# Tuning an antibody interface against immunity protein 35

The target is immunity protein 35 of a polymorphic toxin system from Micromonosporaceae.

Target sequence, possibly a single domain: MVSLDEARAAAERFLDLQVRPQHPYTVVILGEYVEDEGDAWLFPYNGTGYIERNDPTEMMLGNYPIRVLKETGAADFSEQ

Starting antibody Fv, numbered sequentially along each chain: VH: EVTLKESGPALVKPTQTLTLTCTFSGFSFKHYGMAMGWIRQPPGKALEWLANILSEDLKFYNPSLKNRLTISKDTSKNQVVLTMTNMDPVDTATYYCARYGNRSIKVWGQGTMVTVSS VL: DIQMTQSPSSLSASVGDRVTITCLASEDIRNELAWYQQKPGKAPKLLIYAASYLESGVPSRFSGSGSGTDYTLTISSLQPEDFATYYCQQLFSAEVTFGGGTKVEIK

The two are predicted to dock like this:
């Protein structure tokens, strides 16, 4: 079982590999919206320009939270 | 399995208001950042985006149609609703519901054909 | 708003041909581009997201490339089931925009 801190680190690594290379703006996990799904944690994320300034050019559309399994620490998009 | 189903009238008279409902299943439209929307396609023509709504109730509209469009959701019924006022024969099209994912439209409904004529 | 210019509007090709379709954005969209395939009477289907990432279940003969304003969909060896209309879409801005489509027909 991984802790929330370990799961967040896995989500940060997933962002570094799968999301941040595609975007010229800063992408952050929205810590206050992290969800416990029972067997997994959900980590929503978006661009800081959207979050802090409501800038639609730094908004990712349809980027469902990163899902990190509690048992393994495996991270993936939470798309069902 | 994720599914989207459009429903509404097949025939609308000019000047009337169109209301389309997308009923979805296989997911909850509750997680921050989730997005759904509407796209139309006139017969034989290109896709045209109409409106999007996020689970946090933020809304975006095609600027050329902004004054005619309203998008809303009812998460208790698993529905997203589009209203388009002052319909005209040029608005004859297939209307698609869409669910976004992975910075794209991941799931499309089958579409519903709406004809606008007298 | 961001305009997407897709070319060609149509093309004729034979099975086995390499097909290339381009989309030009009116400004840098930073790889926030998707490609869709649509067959007559059907809803579009996602092929490529984020300019170059292949959607699960899509054959490897499809590939996407490009950056900035210039993006390309390539079909390395056209198959009979690939005769369809293809659309690009930018998702860089919240006011998403489709290209005009490219119809791929049998020669």
């Amino acid at each position: 079982m991984v802790s929330l801190d370990e799961a967040r680190a896995a989500a940060e690594r997933f962002l570094d590999l799968q999301v941040r290379p595609q975007h010229p703006y800063t992408v952050v996990i929205l810590g206050e919206y992290v969800e416990d799904e029972g067997d997994a944690w959900l980590f929503p994320y978006n661009g800081t320009g959207y979050i802090e300034r409501n800038d639609p050019t730094e908004m990712m559309l349809g980027n469902y939270p990163i899902r990190v399994l509690k048992e393994t620490g495996a991270a993936d998009f939470s798309e069902q | 399995e994720v599914t989207l189903k459009e429903s509404g009238p097949a025939l609308v008279k000019p000047t009337q208001t169109l209301t389309l409902t997308c009923t979805f299943s296989g997911f909850s439209f509750k997680h921050y950042g989730m997005a759904m929307g509407w796209i139309r396609q006139p017969p034989g023509k290109a896709l045209e985006w109409l409106a999007n709504i996020l689970s946090e109730d933020l809304k975006f509209y095609n600027p050329s149609l902004k004054n005619r469009l309203t998008i809303s959701k009812d998460t208790s019924k698993n529905q997203v609703v589009l209203t388009m006022t002052n319909m005209d024969p040029v608005d004859t099209a297939t209307y698609y519901c869409a669910r976004y994912g992975n910075r794209s439209i991941k799931v499309w409904g089958q579409g519903t054909m709406v004809t606008v004529s007298s | 708003d961001i305009q997407m210019t897709q070319s060609p509007s149509s093309l004729s090709a034979s099975v086995g041909d390499r097909v290339t379709i381009t989309c030009l954005a009116s400004e840098d969209i930073r790889n926030e581009l998707a490609w869709y395939q649509q067959k007559p009477g059907k809803a579009p289907k996602l092929l490529i997201y984020a300019a170059s990432y292949l959607e699960s279940g899509v054959p490897s003969r499809f590939s996407g490339s490009g950056s900035g304003t210039d993006y390309t969909l390539t079909i390395s060896s056209l198959q009979p089931e690939d005769f369809a209309t293809y659309y690009c879409q930018q998702l860089f801005s919240a006011e998403v925009t489709f290209g005009g489509g490219t119809k791929v027909e049998i020669k």

All structures and binding changes described here are computational predictions, not experimental observations.

## Trial 1: heavy A35E, light A50G

Heavy Ala35 rests against target Leu61, and light Ala50 grazes target Gln22. What happens when they become glutamate and glycine?

Prediction: The design ranks far worse than the starting antibody, which remains the template, meaning the best design so far. No reliable binding pose emerges. A charge beside hydrophobic Leu61 is a plausible cause, but the glycine could also contribute.

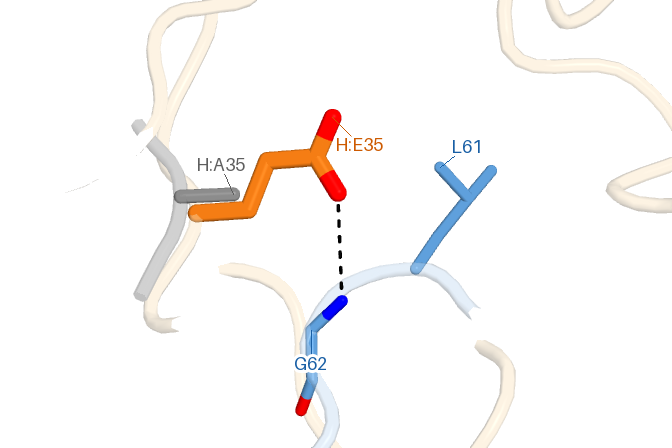
Heavy A35E beside target Leu61 and Gly62, with the old side chain gray, the new one orange and target residues blue. Only one of the repeated predictions is pictured each time, with dashes for its possible hydrogen bonds; the text follows the consensus of the predictions, so the two can differ.

## Trial 2: light E32Q, light F92K

Light Glu32 hydrogen-bonds to target His23, while light Phe92 lies against target Thr57. How do glutamine and lysine compare?

Prediction: The ranking holds about level, and the template stays. Light Gln32 leans on His23 and bonds to the backbone of target Gln22, while light Lys92 only skims target Pro56, Thr57 and Met59. Gains and losses may cancel.

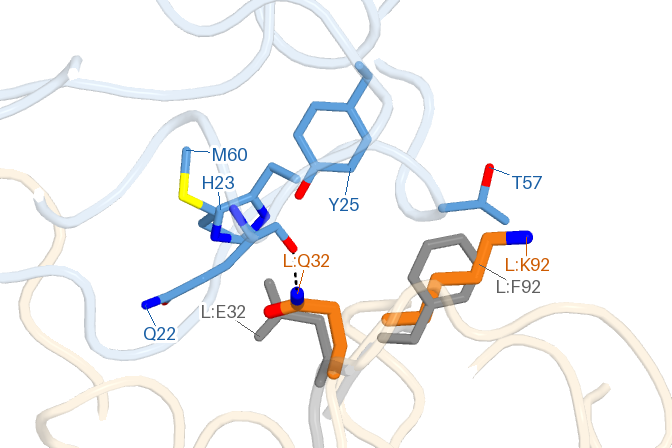
Light E32Q and F92K with target Gln22, His23 and Thr57.

## Trial 3: heavy G26Q

Heavy Gly26, in CDR-H1, scarcely reaches target Gln80. Does giving it a glutamine side chain matter?

Prediction: The change is computed to be neutral and is not kept. Contact with Gln80 remains faint, suggesting a position too peripheral to contribute much.

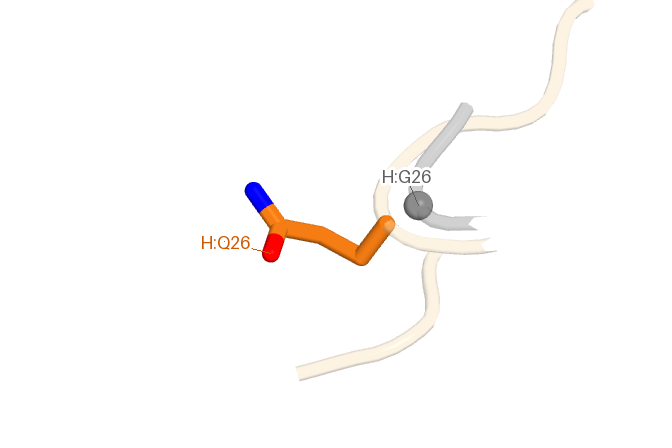
Heavy G26Q, with no target residue close enough to draw.

## Trial 4: heavy M34L, heavy F60W

Heavy Met34 sits against target Tyr64, and heavy Phe60 against target Met59. What do a branched leucine and a larger tryptophan do here?

Prediction: Predicted affinity is about unchanged, so the template stands. Heavy Leu34 still meets Tyr64, but heavy Trp60 hardly touches Met59. Heavy Leu54 also loses its contact with target Leu61, and heavy Tyr100 its backbone hydrogen bond to Tyr64. The contacts do not explain why these losses cost so little.

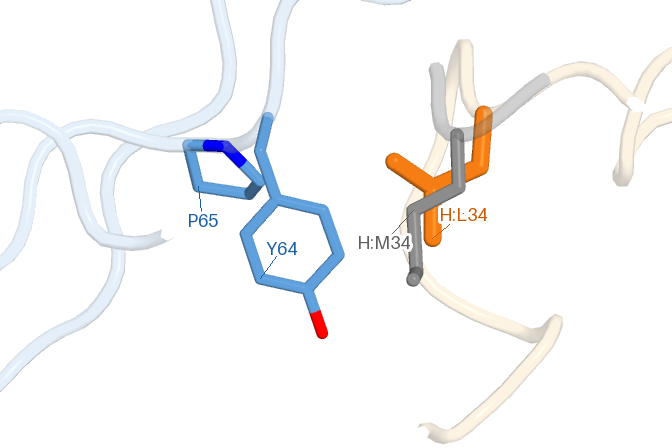
Heavy M34L with target Tyr64 and Pro65.

## Trial 5: heavy L54A, light R30V

Heavy Leu54, in CDR-H2, contacts target Met59 and Leu61, and light Arg30, in CDR-L1, lies on target Pro24. What follows from shortening them to alanine and valine?

Prediction: The design ranks better and becomes the template. Heavy Ala54 only brushes target Tyr50 and Met59, while light Val30 keeps the Pro24 contact. Heavy Gly33 gains a backbone hydrogen bond with target Gly62, heavy Leu58 reaches target Asn54, and heavy Phe60 reaches target Pro56. Less bulk may let neighboring residues settle closer, though neither change can be credited alone.

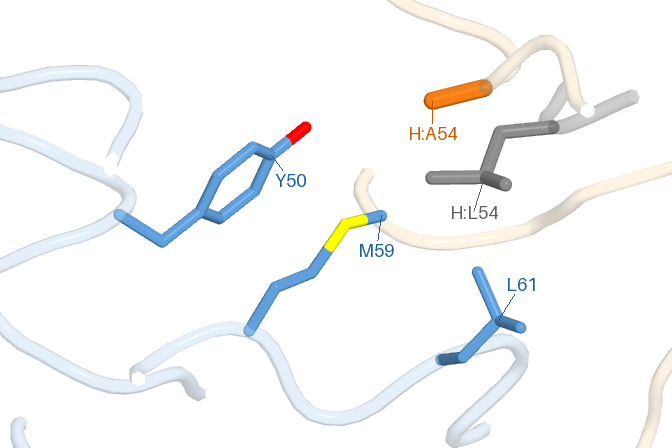
Heavy L54A with target Tyr50, Met59 and Leu61.

## Trial 6: heavy G33D, heavy R103F

Heavy Gly33 pairs its backbone with target Gly62, and heavy Arg103, in CDR-H3, hydrogen-bonds to target Gln22. How does the design fare with aspartate and phenylalanine?

Prediction: Predicted affinity falls sharply, and both changes are dropped. Both hydrogen bonds vanish, leaving heavy Asp33 grazing target Tyr50 and heavy Phe103 against target Asn63. Heavy Tyr32 trades target Leu30 and Tyr50 for Pro65, and heavy Glu56 loses its bond to Tyr50. A side chain replacing glycine may displace CDR-H1, although losing the arginine could matter too.

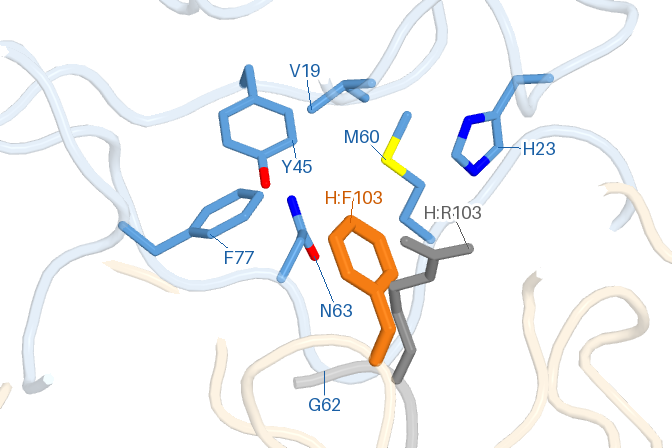
Heavy R103F with target His23, Gly62, Asn63 and Phe77.

## Trial 7: light E95I

Light Glu95, in CDR-L3, makes marginal contact with target Pro56. What is the effect of a nonpolar isoleucine?

Prediction: The change is computed to be unfavorable, so glutamate stays. Light Ile95 makes no lasting contact with the target. Its branch close to the backbone may suit this loop poorly, but so small a contact loss explains little.

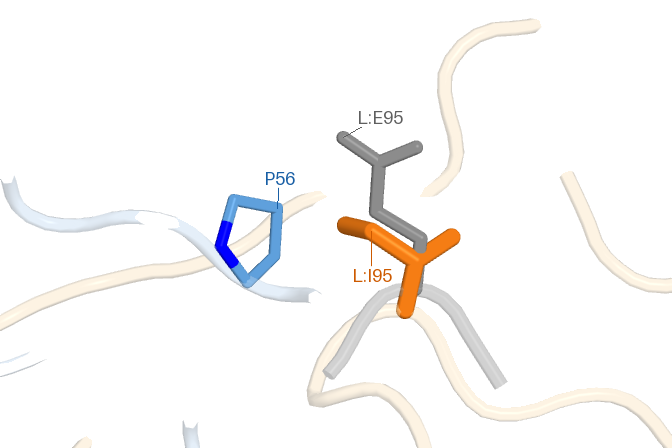
Light E95I with target Pro56.

## Trial 8: heavy L58S

Heavy Leu58, in CDR-H2, presses against target Tyr50 and Asn54. What if it becomes a small, polar serine?

Prediction: Predicted affinity rises greatly, making this the new template. Heavy Ser58 stays against Tyr50 and now hydrogen-bonds to it. Heavy Phe60 gains contact with Tyr50 and Asn54, and light Glu95 with target Pro56, although heavy Tyr32 leaves Tyr50. Serine probably offers the target tyrosine a polar partner while making room for the phenylalanine ring.

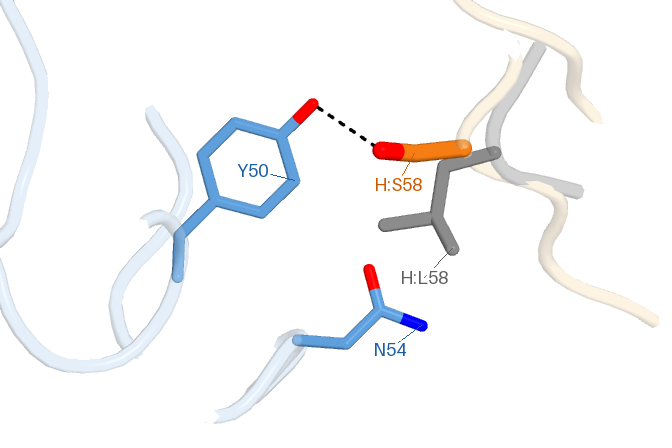
Heavy L58S with target Tyr50 and Asn54.

## Trial 9: light S93V

Light Ser93, in CDR-L3, lightly touches target Pro56 and Thr57. How does valine perform in its place?

Prediction: The design ranks far worse, and serine is retained. Light Val93 settles against Thr57, and light Val30 reaches target Gln22. However, heavy Glu56 loses its packing with target Tyr50, heavy Phe60 with target Asn54, and light Glu95 with Pro56. The added bulk may shift the antibody, buying a local contact at the expense of others.

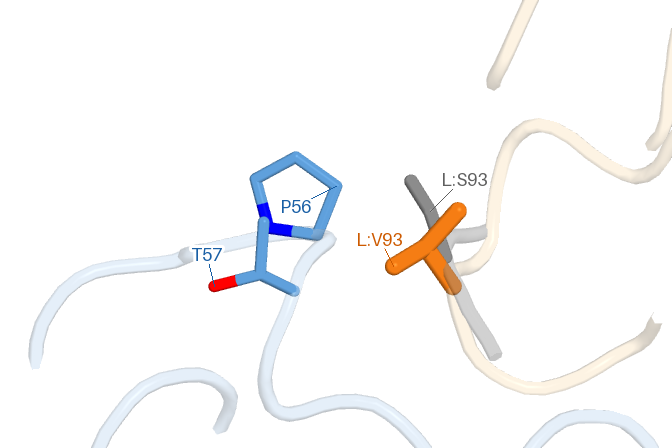
Light S93V with target Pro56 and Thr57.

## Trial 10: heavy N102I, light E32Y

Heavy Asn102 shares a backbone hydrogen bond with target Gly62, and light Glu32 bonds to target His23. Where do isoleucine and tyrosine leave the ranking?

Prediction: It stays about the same, and neither change is adopted. Heavy Ile102 loses the backbone bond and merely skims target Gly62 and Gln80. Light Tyr32 both bonds to His23 and rests against it, which may compensate.

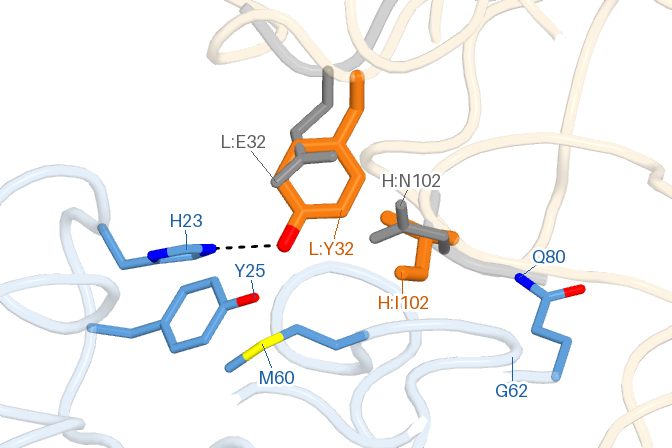
Heavy N102I and light E32Y with target His23, Gly62 and Gln80.

## Trial 11: heavy N102R, light V30Y

The template still has heavy Asn102 bonded to the backbone of target Gly62, and light Val30 against target Pro24. What comes of arginine and tyrosine at these positions?

Prediction: The pair is computed to be favorable and joins the template. Heavy Arg102 keeps the backbone bond and lies against target Phe77, while light Tyr30 covers Pro24. Heavy His31 now meets target Tyr64 and replaces heavy Arg99 as its hydrogen-bond partner. Arginine often pairs well with aromatic rings, as tyrosine does with proline, so either change or both may be responsible.

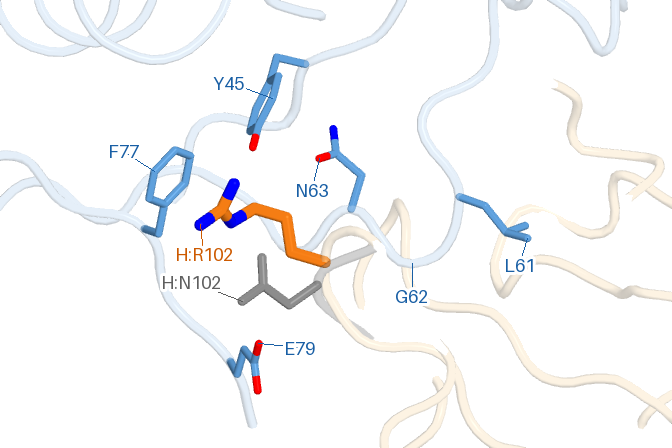
Heavy N102R with target Gly62, Phe77 and Glu79.

## Trial 12: heavy S58T

Heavy Ser58 touches target Tyr50 and hydrogen-bonds to it. Does threonine's extra methyl group make a difference?

Prediction: Predicted affinity holds steady, and serine stays. Heavy Thr58 preserves both interactions, while target Tyr64 switches its bond from heavy His31 back to heavy Arg99. A small side chain with a hydroxyl seems to be what this position needs.

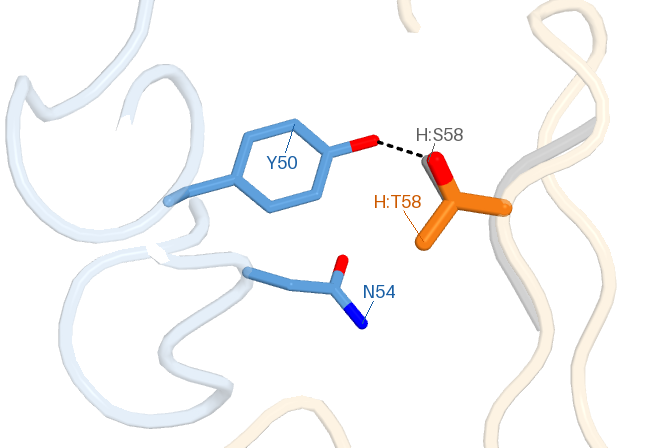
Heavy S58T with target Tyr50 and Asn54.

## Trial 13: light F92Y, light E95L

Light Phe92 now rests on target Pro24 and Tyr25, and light Glu95 on target Pro56. How does CDR-L3 respond to tyrosine and leucine?

Prediction: The design ranks about level with the template, which is kept. Light Tyr92 retains Pro24 and exchanges Tyr25 for target Thr57, bonding to its backbone. Light Leu95 maintains the Pro56 contact, suggesting that a negative charge is not essential here.

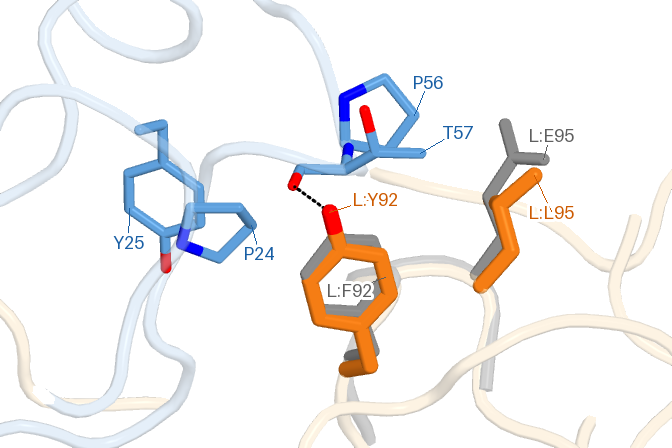
Light F92Y and E95L with target Pro24, Tyr25, Pro56 and Thr57.

## Trial 14: heavy Y32F

Heavy Tyr32, in CDR-H1, nestles among target Leu30, Tyr33 and Pro44. What happens without its hydroxyl?

Prediction: The computed effect is neutral, and the template is unchanged. Heavy Phe32 keeps those partners and adds target Tyr50. Heavy Phe27 reaches target Gln80, while heavy His31 loses its bond to target Tyr64. The ring appears to do the work in this largely nonpolar patch.

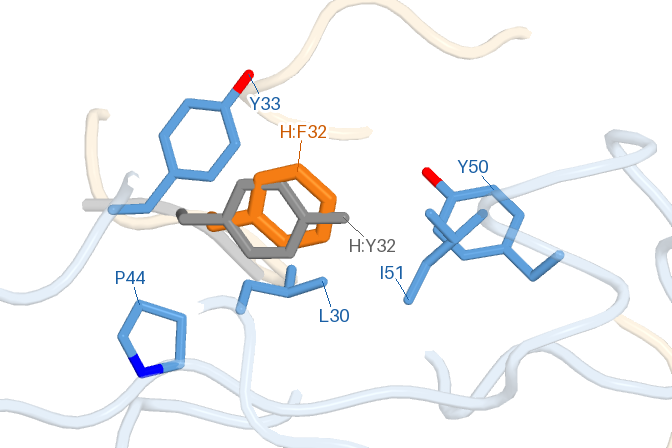
Heavy Y32F with target Leu30, Tyr33, Pro44 and Tyr50.

## Trial 15: light F92Y, light E95P

Light Phe92 contacts target Pro24 and Tyr25, and light Glu95 contacts target Pro56. What if tyrosine at 92 comes with proline at 95?

Prediction: The pair is computed to be strongly unfavorable and is discarded. Light Tyr92 keeps both partners, but light Pro95 has no stable target contact, and light Ala94 loses its backbone hydrogen bond with Pro56. Heavy His31 also leaves target Tyr64, though heavy Asn52 gains target Leu61. Since F92Y is tolerated alongside leucine in trial 13, proline is the likely cause, perhaps because its ring constrains the loop's backbone.

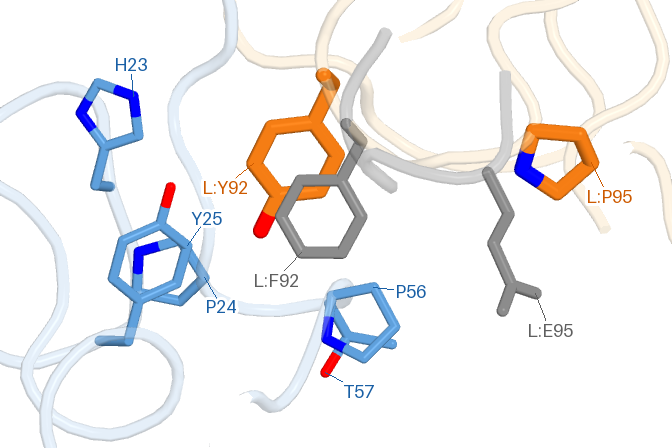
Light F92Y and E95P with target Pro24, Tyr25 and Pro56.

## The best design

The template from trial 11 is the overall best and ranks far better than the start. It carries heavy L54A, L58S and N102R, plus light R30Y by way of valine, and its interface is predicted with confidence.

Final sequence: VH: EVTLKESGPALVKPTQTLTLTCTFSGFSFKHYGMAMGWIRQPPGKALEWLANIASEDSKFYNPSLKNRLTISKDTSKNQVVLTMTNMDPVDTATYYCARYGRRSIKVWGQGTMVTVSS VL: DIQMTQSPSSLSASVGDRVTITCLASEDIYNELAWYQQKPGKAPKLLIYAASYLESGVPSRFSGSGSGTDYTLTISSLQPEDFATYYCQQLFSAEVTFGGGTKVEIK

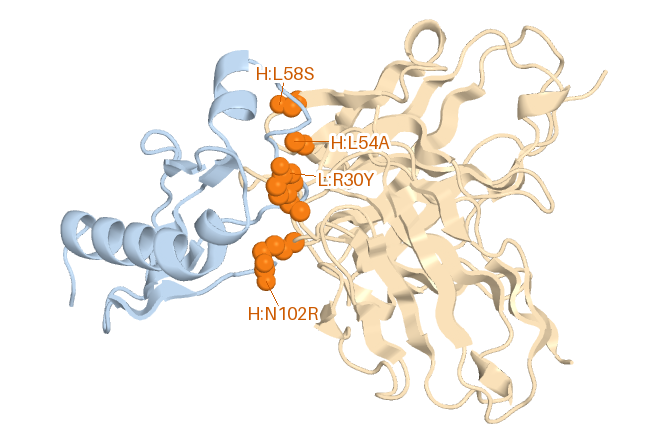
The whole final complex, with the target pale blue, the binder pale orange and side chains that differ from the start as orange spheres.

## What this target wants from a binder

In CDR-H1, the predictions favor an aromatic ring at heavy 32 against target Leu30, Tyr33 and Pro44. They also favor keeping heavy Gly33, which bonds to the backbone of target Gly62 and Asn63, and heavy Ala35 against target Leu61. Heavy His31 bridges target Glu35 and Tyr64.

The clearest predicted gain comes from a small hydroxyl side chain at heavy 58, bonded to target Tyr50. Nearby, heavy Phe60 spans target Tyr50, Asn54, Pro56 and Met59. Paired changes also support alanine at heavy 54, arginine at heavy 102 against target Phe77, and tyrosine at light 30 against target Pro24.

In CDR-L3, the predictions favor small serine at light 93, an intact backbone bond from light Ala94 to target Pro56, and a residue at light 95 that reaches the same proline, such as glutamate or leucine. They argue against valine at light 93 and isoleucine or proline at light 95. Acidic residues at heavy 33 or 35 and replacement of heavy Arg103 also look risky, although each appears only alongside another change.